# Binding a bacterial M24 metallopeptidase along its strands and loops

An arginine on the target, a bacterial M24 family metallopeptidase, sits between two aspartates of our starting minibinder and forms a salt bridge with each. Beside it runs a strand lined with greasy side chains.

The target sequence: MGTQPHGVPKIEERLEAGSHIALSFMRGNGYSAECERTFFVREPTSEMRDMFHIMQEARKRAFALIKPGVPCEEIDHAANGFLREQGLGEFLLHRTGHGIGMGNHEGPWVAEGSQDTLAPNMIISIEPGIYVPDLGGFRHSDTVLVTENGYELLTQYPDSLEELTIRSWKPITRLRGFLVRKALGV

The 94-residue starting binder: GLSDKEVISYMMKIMKLLGDDKFEEIKKLIKYIEENYPDNEYLMAFVLMMKEAIKTAKKLDKIHPLKKEDKDFSMSFMLFSGGKLVFELDYHKH

Backbone model:
Amino acid sequence: MGTQPHGVPKIEERLEAGSHIALSFMRGNGYSAECERTFFVREPTSEMRDMFHIMQEARKRAFALIKPGVPCEEIDHAANGFLREQGLGEFLLHRTGHGIGMGNHEGPWVAEGSQDTLAPNMIISIEPGIYVPDLGGFRHSDTVLVTENGYELLTQYPDSLEELTIRSWKPITRLRGFLVRKALGV
Amino acid sequence: GLSDKEVISYMMKIMKLLGDDKFEEIKKLIKYIEENYPDNEYLMAFVLMMKEAIKTAKKLDKIHPLKKEDKDFSMSFMLFSGGKLVFELDYHKH
Repeated sequence: MGTQPHGVPKIEERLEAGSHIALSFMRGNGYSAECERTFFVREPTSEMRDMFHIMQEARKRAFALIKPGVPCEEIDHAANGFLREQGLGEFLLHRTGHGIGMGNHEGPWVAEGSQDTLAPNMIISIEPGIYVPDLGGFRHSDTVLVTENGYELLTQYPDSLEELTIRSWKPITRLRGFLVRKALGV
Repeated sequence: GLSDKEVISYMMKIMKLLGDDKFEEIKKLIKYIEENYPDNEYLMAFVLMMKEAIKTAKKLDKIHPLKKEDKDFSMSFMLFSGGKLVFELDYHKH
């Protein structure tokens, strides 16, 4: 059984402050998952913080509707519709989500005008994103299982601004970090 | 610091381990990387996502169990900075 290493792109020297990661994989039976997170390798500006939080609000609004029987266009309206109400319509490049199965990108389509309706055991992406020229892209993507009564996140990755600001995050032992914060009153 | 080849070698090793379902070995390697190379932005971004990937793979396998003949695996990792793709690494097993 062999491995097929893929080509080696040249790694850039440093990431810009506003960056994001896309990770996807396919299991041996063809079923896939994907996750995206926006993160910061240096302190984000107030404008970056605002976009991050607005994207996160759109994401929360989408999640709040996910259960069997919900029309997918309503989920898209909750996310992208909210973003349009914030004056960000020109910065939207895609629908809110799509089905994930053996085809990776398949129905149901979480999009404006979609005729699809959620059903139990569907696996979908929810991926609201805002793409502001000269500032950056702000997008979180999650793989979501529709359950009998709601949903389960298959991608429960840290998603707060504090957790995703890498320059302010340094690995320290849990005990040592606890003692330092206690001494400093934080 | 790590050379580009060394960074890619760590990433490929982790991807291979995931395709072989060697979850505990991945956790040990991630811990080693975090302790020794915390300033490498690309590697830290990758391991940050890989911690969750193990959990996601287990959940997905519970929904759609693997059979003995299910040995293929692929994985893609992409980094975007300033709205542009700046790094991509793909791994395939068959």

That arginine is R27. The binder's first strand pairs backbone to backbone with the target from H20 to G28, while its third helix lies across target I21, L23, F25 and Y157. Nothing here is measured: the structures are modelled, and each outcome is inferred from a prediction of the interface.

Every mutant is compared with the parent sequence, the best design so far, and replaces it only by improving on it. Mutated positions are always the binder's, and the residues they contact are the target's.

## The patch around target L15

Is a mutant with Y to L at position 42, D to E at 72 and S to Q at 81 predicted to be better, worse or tied? Tied. On helix 3, Y42 covers target I11, E12 and L15, whereas leucine only grazes L15. Q81 trades hydrogen bonds to E16 and S19 for packing on E16, and loop residue 72 keeps its backbone bond to G28. The lost contacts seem dispensable.

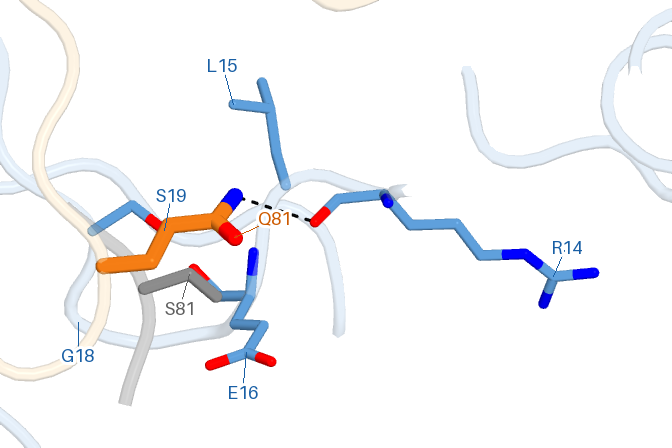
S to Q at position 81 near target E16 and S19, with the old side chain gray, the new one orange and target residues blue. The close-ups each come from a single predicted structure, whose polar contacts are dashed; the description keeps to bonds found in a majority of the models.

Which way do E to M at position 41, S to A at 81 and V to A at 86 push predicted binding? Nowhere. Methionine gives up the helix's salt bridges to target R14 and R42 but settles against I166 and S168, which may compensate. Neither alanine, one on each binder strand, holds a steady contact.

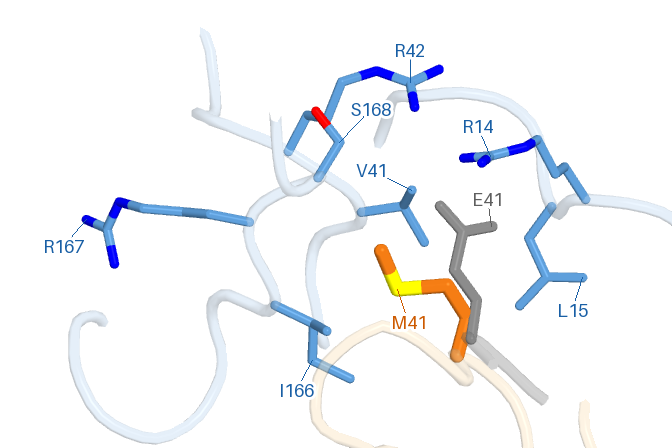
E to M at position 41, with target R14, R42, I166 and S168.

Which is expected to bind more tightly, the parent sequence or a mutant with A to S at position 57, L to S at 79 and K to E at 93? The parent. L79, on the first strand, nestles among target L15, I21 and F39, a greasy cluster that small, polar serine hardly reaches. That is a plausible cause, though S57 also leaves F25 and R27 for M26. E93 rests on M1.

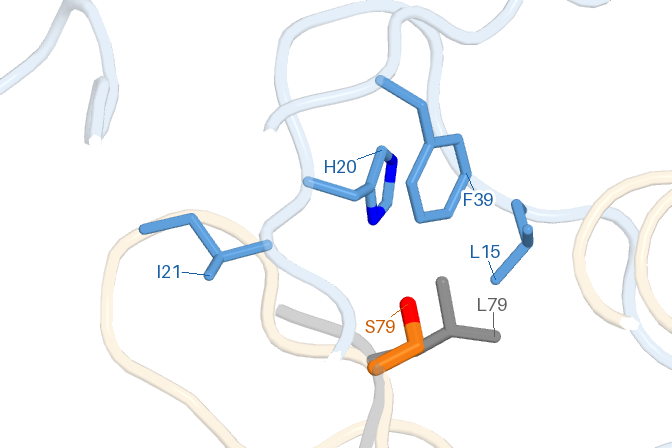
L to S at position 79, with target L15, I21 and F39.

## Helix 3 and its neighbors

Are H to F at position 64, F to L at 87 and E to K at 88 a predicted upgrade? Yes, and all three carry forward. At the end of helix 3, phenylalanine keeps histidine's contacts with target N29 and Y31 and adds I123, so a less polar ring may suit this spot. On the second strand, L87 loosens the packing on P9 and I11, and K88 just reaches H6. No single mutation can claim the gain.

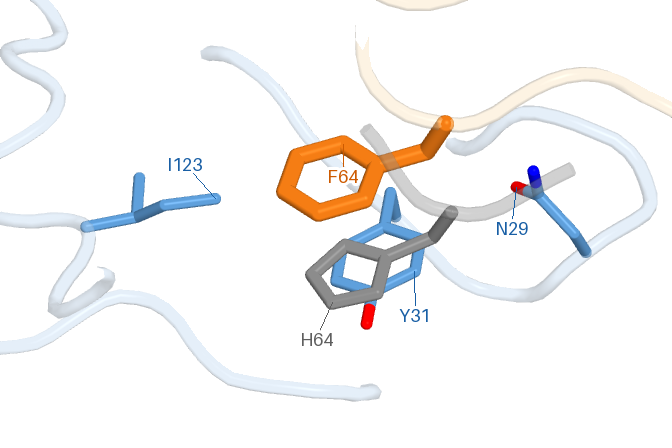
H to F at position 64, with target N29, Y31 and I123.

Better, worse or tied: what is the prediction for E to N at position 52, D to N at 61 and G to N at 82? A tie. N52 still lies on target Q156 and Y157 and adds P158, while N61 and N82 hydrogen-bond to N29 and E16. Both salt bridges to R27 disappear, suggesting that they can be traded for other contacts.

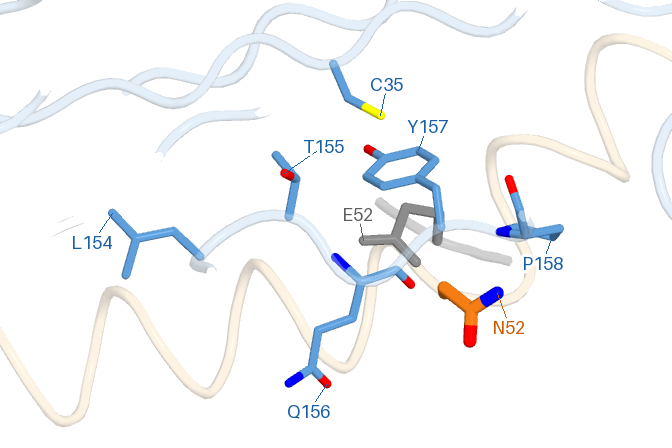
E to N at position 52, with target Q156, Y157 and P158.

Where does modelled binding go with Y to M at position 42, M to Q at 44 and A to F at 57? Downward. M42 keeps target I11 but loses L15, and Q44 skims I166 as before. F57 meets the same F25 and R27 as alanine, while binder L60 loses R27. The ring may crowd its neighbors, but the contacts don't settle it.

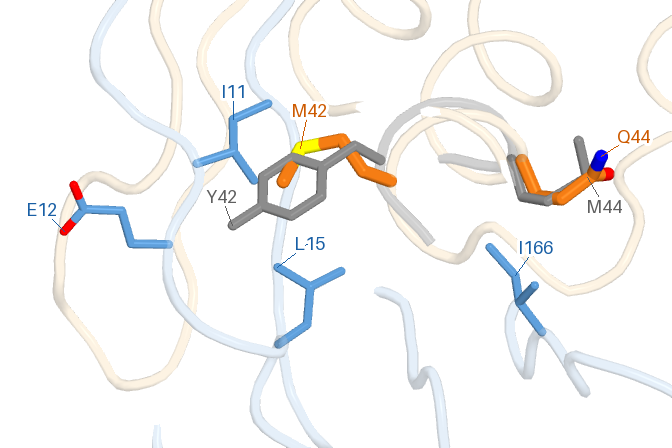
Y to M at position 42 and M to Q at 44, with target I11, L15 and I166.

Does the model favor the parent sequence or a mutant with D to N at position 21, A to D at 45 and F to H at 73? The parent, by a wide margin. A45 faces target I21 and F39, a hydrophobic surface poorly suited to a charge, and aspartate loses both. In the binder's loops, N21 drops its salt bridge to R27 and H73 leaves F25, so the blame may be shared.

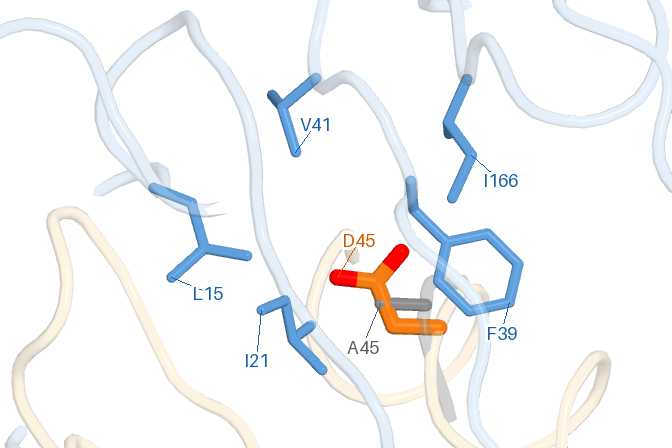
A to D at position 45, with target I21, F39 and I166.

Do E to D at position 34, L to M at 48 and D to S at 61 upgrade predicted binding? No, they downgrade it. M48 actually reaches further, adding target F39 and L164 to I166. D34, on helix 2, loses a faint touch on W169, and S61 loses the R27 salt bridge. Asparagine at 61 lost that bridge in a tie, so the cause is unclear.

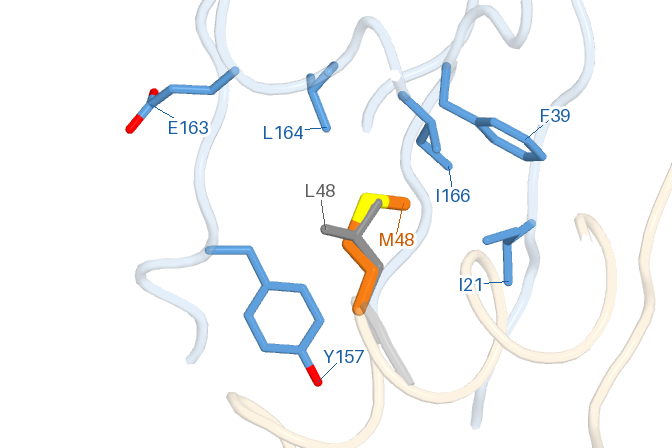
L to M at position 48, with target F39, L164 and I166.

How should we tag E to P at position 52, A to M at 53 and D to N at 90? As a predicted tie. Proline, usually awkward in a helix, sits on target Y157 and P158. M53 packs against L23 and F25, which alanine scarcely reached, and N90 stays on H6. The extra hydrophobic contact brings no net gain.

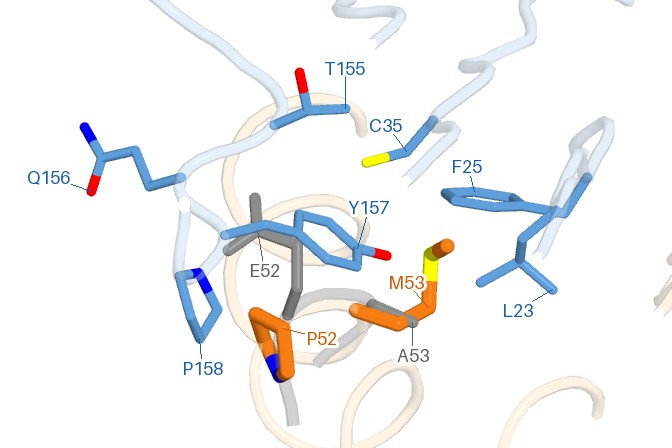
E to P at position 52 and A to M at 53, with target L23, F25, Y157 and P158.

In which direction do E to T at position 41, L to V at 48 and F to L at 64 move the prediction? Sharply down. T41 loses the salt bridges to target R14 and R42, without the new packing methionine found. V48 shifts from I166 to F39 and Y157, and L64 keeps only Y31. All three are smaller, and threonine and valine branch near the backbone, which may suit a helix poorly.

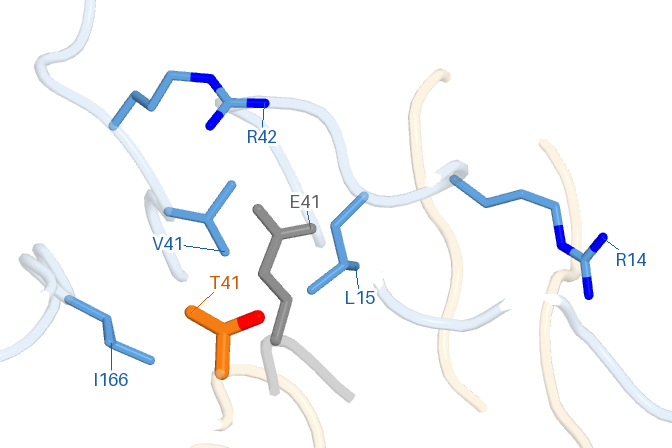
E to T at position 41, with target R14, L15 and R42.

Compare A to Q at position 45, F to D at 73 and V to T at 86 with the parent sequence: which should bind more tightly in the model? The parent, by far. The binder shifts on the target, and Q45 abandons I21 and F39 to hydrogen-bond with Y157 and E163. D73 loses F25, and T86 brushes K10 and E12. Again, a larger polar residue seems not to fit alanine's place.

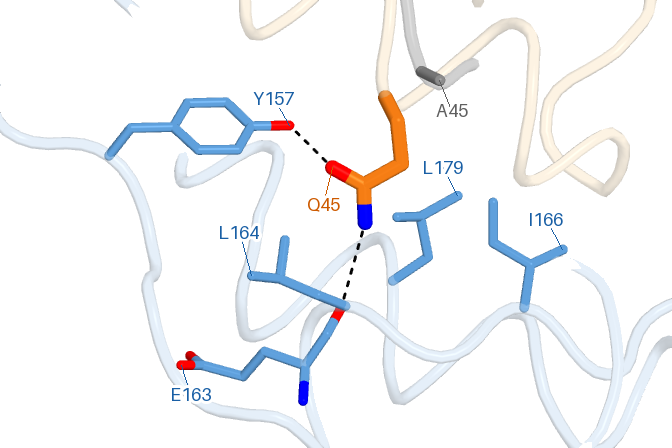
A to Q at position 45, with the old binder laid onto the new pose, near target Y157, E163 and I166.

## Around target Y157, and the binder's strands

Is a mutant with K to L at position 59, F to E at 73 and S to Y at 81 a computed step up? No, a step sideways. L59 loses the salt bridge to target E152 but keeps L154, while Y81 lies on E16 and H20. E73 lets go of F25 with no overall penalty, which points toward position 45 in the two large drops that also changed 73.

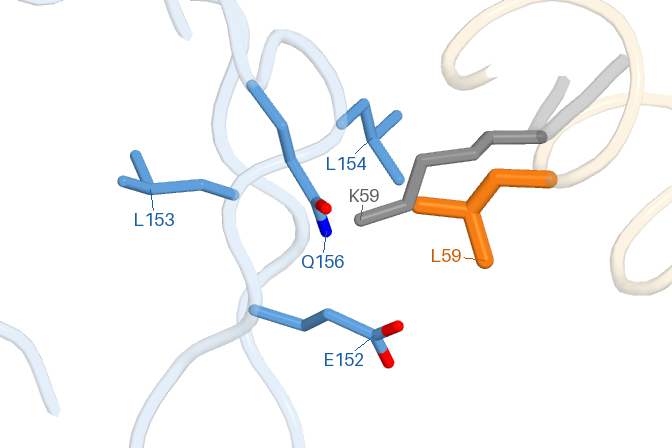
K to L at position 59, with target E152, L153 and L154.

Are E to G at position 52, P to G at 65 and D to K at 90 better, worse or tied in the model? Better, and they join the parent sequence. G52 largely withdraws from target Q156 and Y157, while binder A53 gains Y157 and L48 gains P158 and L164. Removing the side chain may let the helix settle closer. G65 makes no steady contact, but K90 adds a backbone bond to Q4, so the credit cannot be assigned.

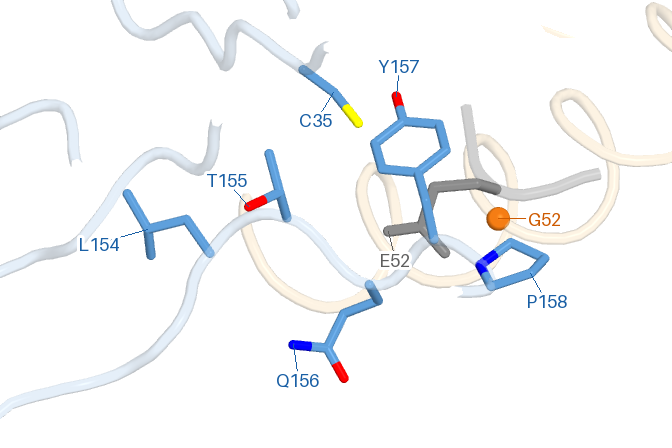
E to G at position 52, with target Q156, Y157 and P158.

Which way does expected binding move with M to I at position 49, G to Q at 52 and V to L at 86? Steeply downward. I49 swaps target R37 for L23, and L86 stays peripheral. Q52 packs on Q156 through P158, but binder L48 loses P158 and A53 loses Y157. Position 52 has carried side chains before, so branched isoleucine replacing flexible methionine may matter too.

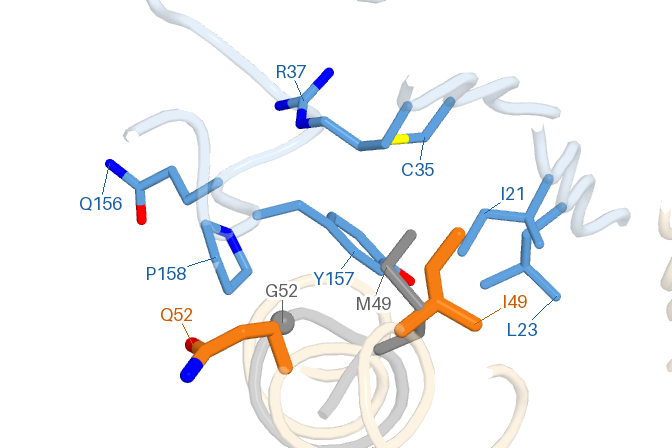
M to I at position 49 and G to Q at 52, with target L23, R37 and Y157.

Which has the stronger predicted binding, the parent sequence or a mutant with D to F at position 39, K to N at 55 and D to E at 61? Neither. F39, in a binder loop, gains packing on target S168 and K170, N55 stays on Q156, and E61 loses R27. Binder L48 and A53 again lose P158 and Y157, so those contacts alone cannot explain the previous drop.

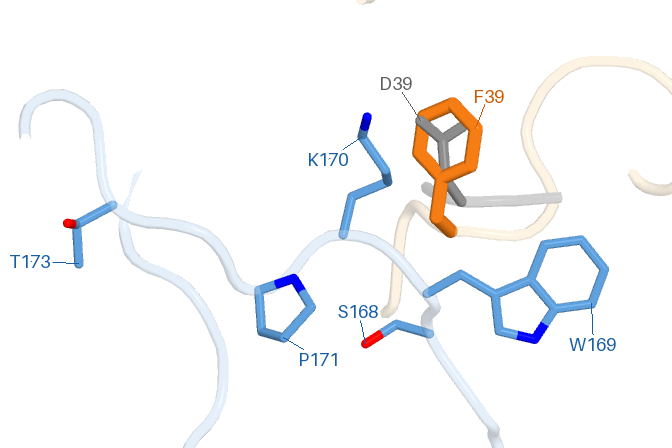
D to F at position 39, with target S168 and K170.

Do G to N at position 82, L to F at 87 and H to D at 92 improve the prediction? No, it stays level. Restored F87 packs on target P9 and I11, while D92 loses a backbone bond to G2 and N82 finds no steady partner. These may cancel, but leucine at 87 looks inessential to the earlier gain.

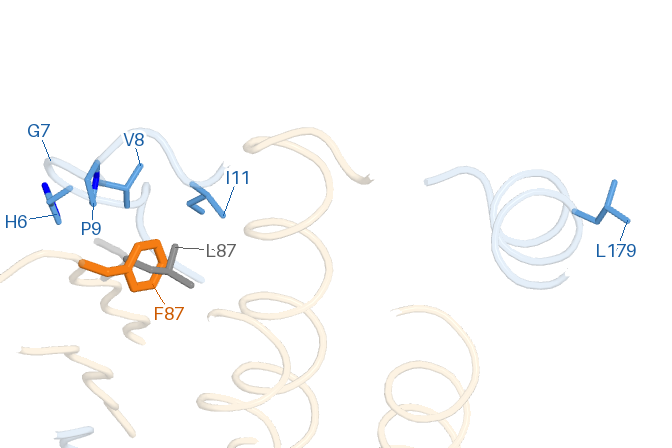
L to F at position 87, with target P9 and I11.

Do G to M at position 52, K to S at 55 and T to L at 56 come out better, worse or tied? Predicted worse. T56 packs on target F25 and Y157 and hydrogen-bonds to the Q156 backbone. Leucine, lacking a hydroxyl, meets M26, A33 and L154 instead, and S55 loosens from Q156. M52 lies on C35, R37 and Y157 as binder M49 and A53 lose Y157, suggesting that the added bulk displaces them.

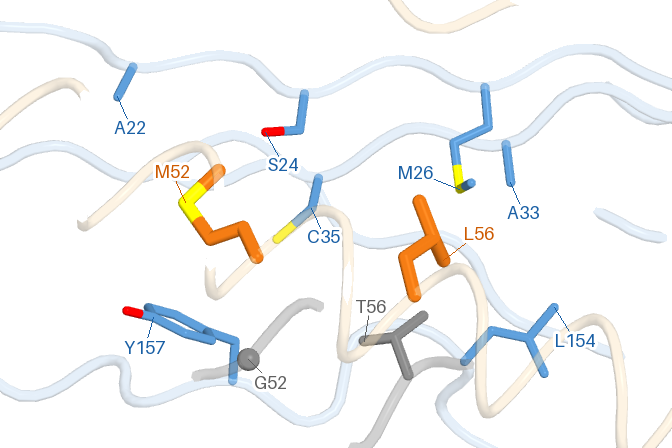
T to L at position 56 and G to M at 52, with target M26, C35 and Y157.

Where do L to D at position 66, M to F at 78 and V to E at 86 take computed binding? It stays put. D66 leaves target R27 and Y31, while E86 packs on L15. F78 moves its backbone bond from A22 to L23 and packs on L23 and F25, perhaps offsetting the loop's loss.

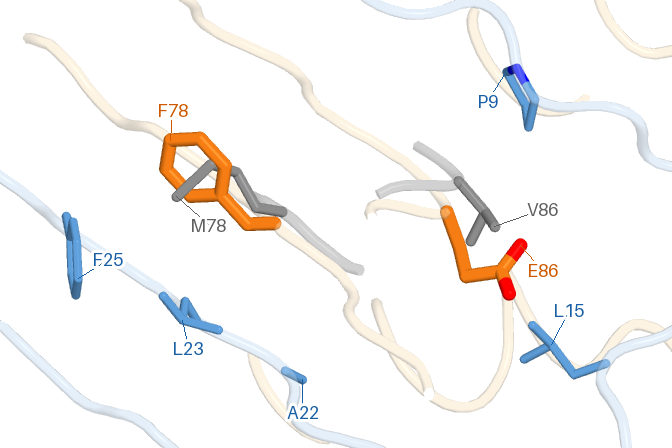
M to F at position 78 and V to E at 86, with target L15, A22, L23 and F25.

## What this target wants

The best design carries G52, F64, G65, L87, K88 and K90. It ranks far above the start, with a confidently predicted interface.

Its sequence: GLSDKEVISYMMKIMKLLGDDKFEEIKKLIKYIEENYPDNEYLMAFVLMMKGAIKTAKKLDKIFGLKKEDKDFSMSFMLFSGGKLVLKLKYHKH

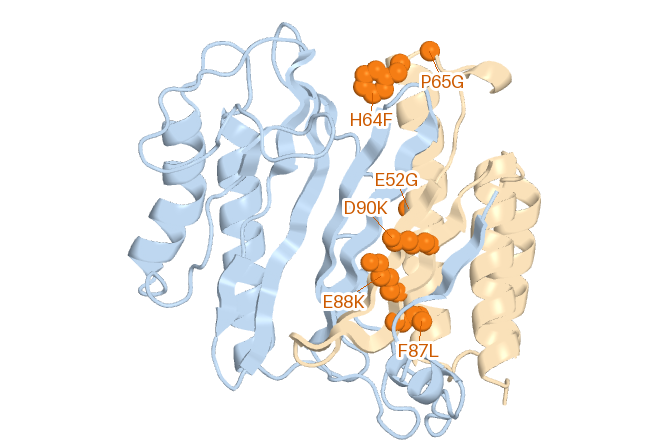
The final complex, with the target pale blue, the binder pale orange and side chains that differ from the start as orange spheres.

The predictions favor a binder with two paired strands: positions 74 to 80 along target H20 to M26, and 88 to 92 along target G2 to H6. They favor hydrophobic side chains at binder L79, against L15 and F39; L48, against L164 and I166; M49, against I21 and Y157; and F64, against Y31.

On helix 3, they favor small residues at 45, 52 and 57, and a threonine at 56 that can both pack and hydrogen-bond. The salt bridges from binder 21, 41, 59 and 61 look negotiable, since each disappears in a mutant that ties.

The changes to avoid are larger polar residues at 45, serine at 79, branching near the backbone at 41, 48 and 49, and added bulk at 52 and 56 together. Because mutations always come in groups, each of these preferences remains an inference.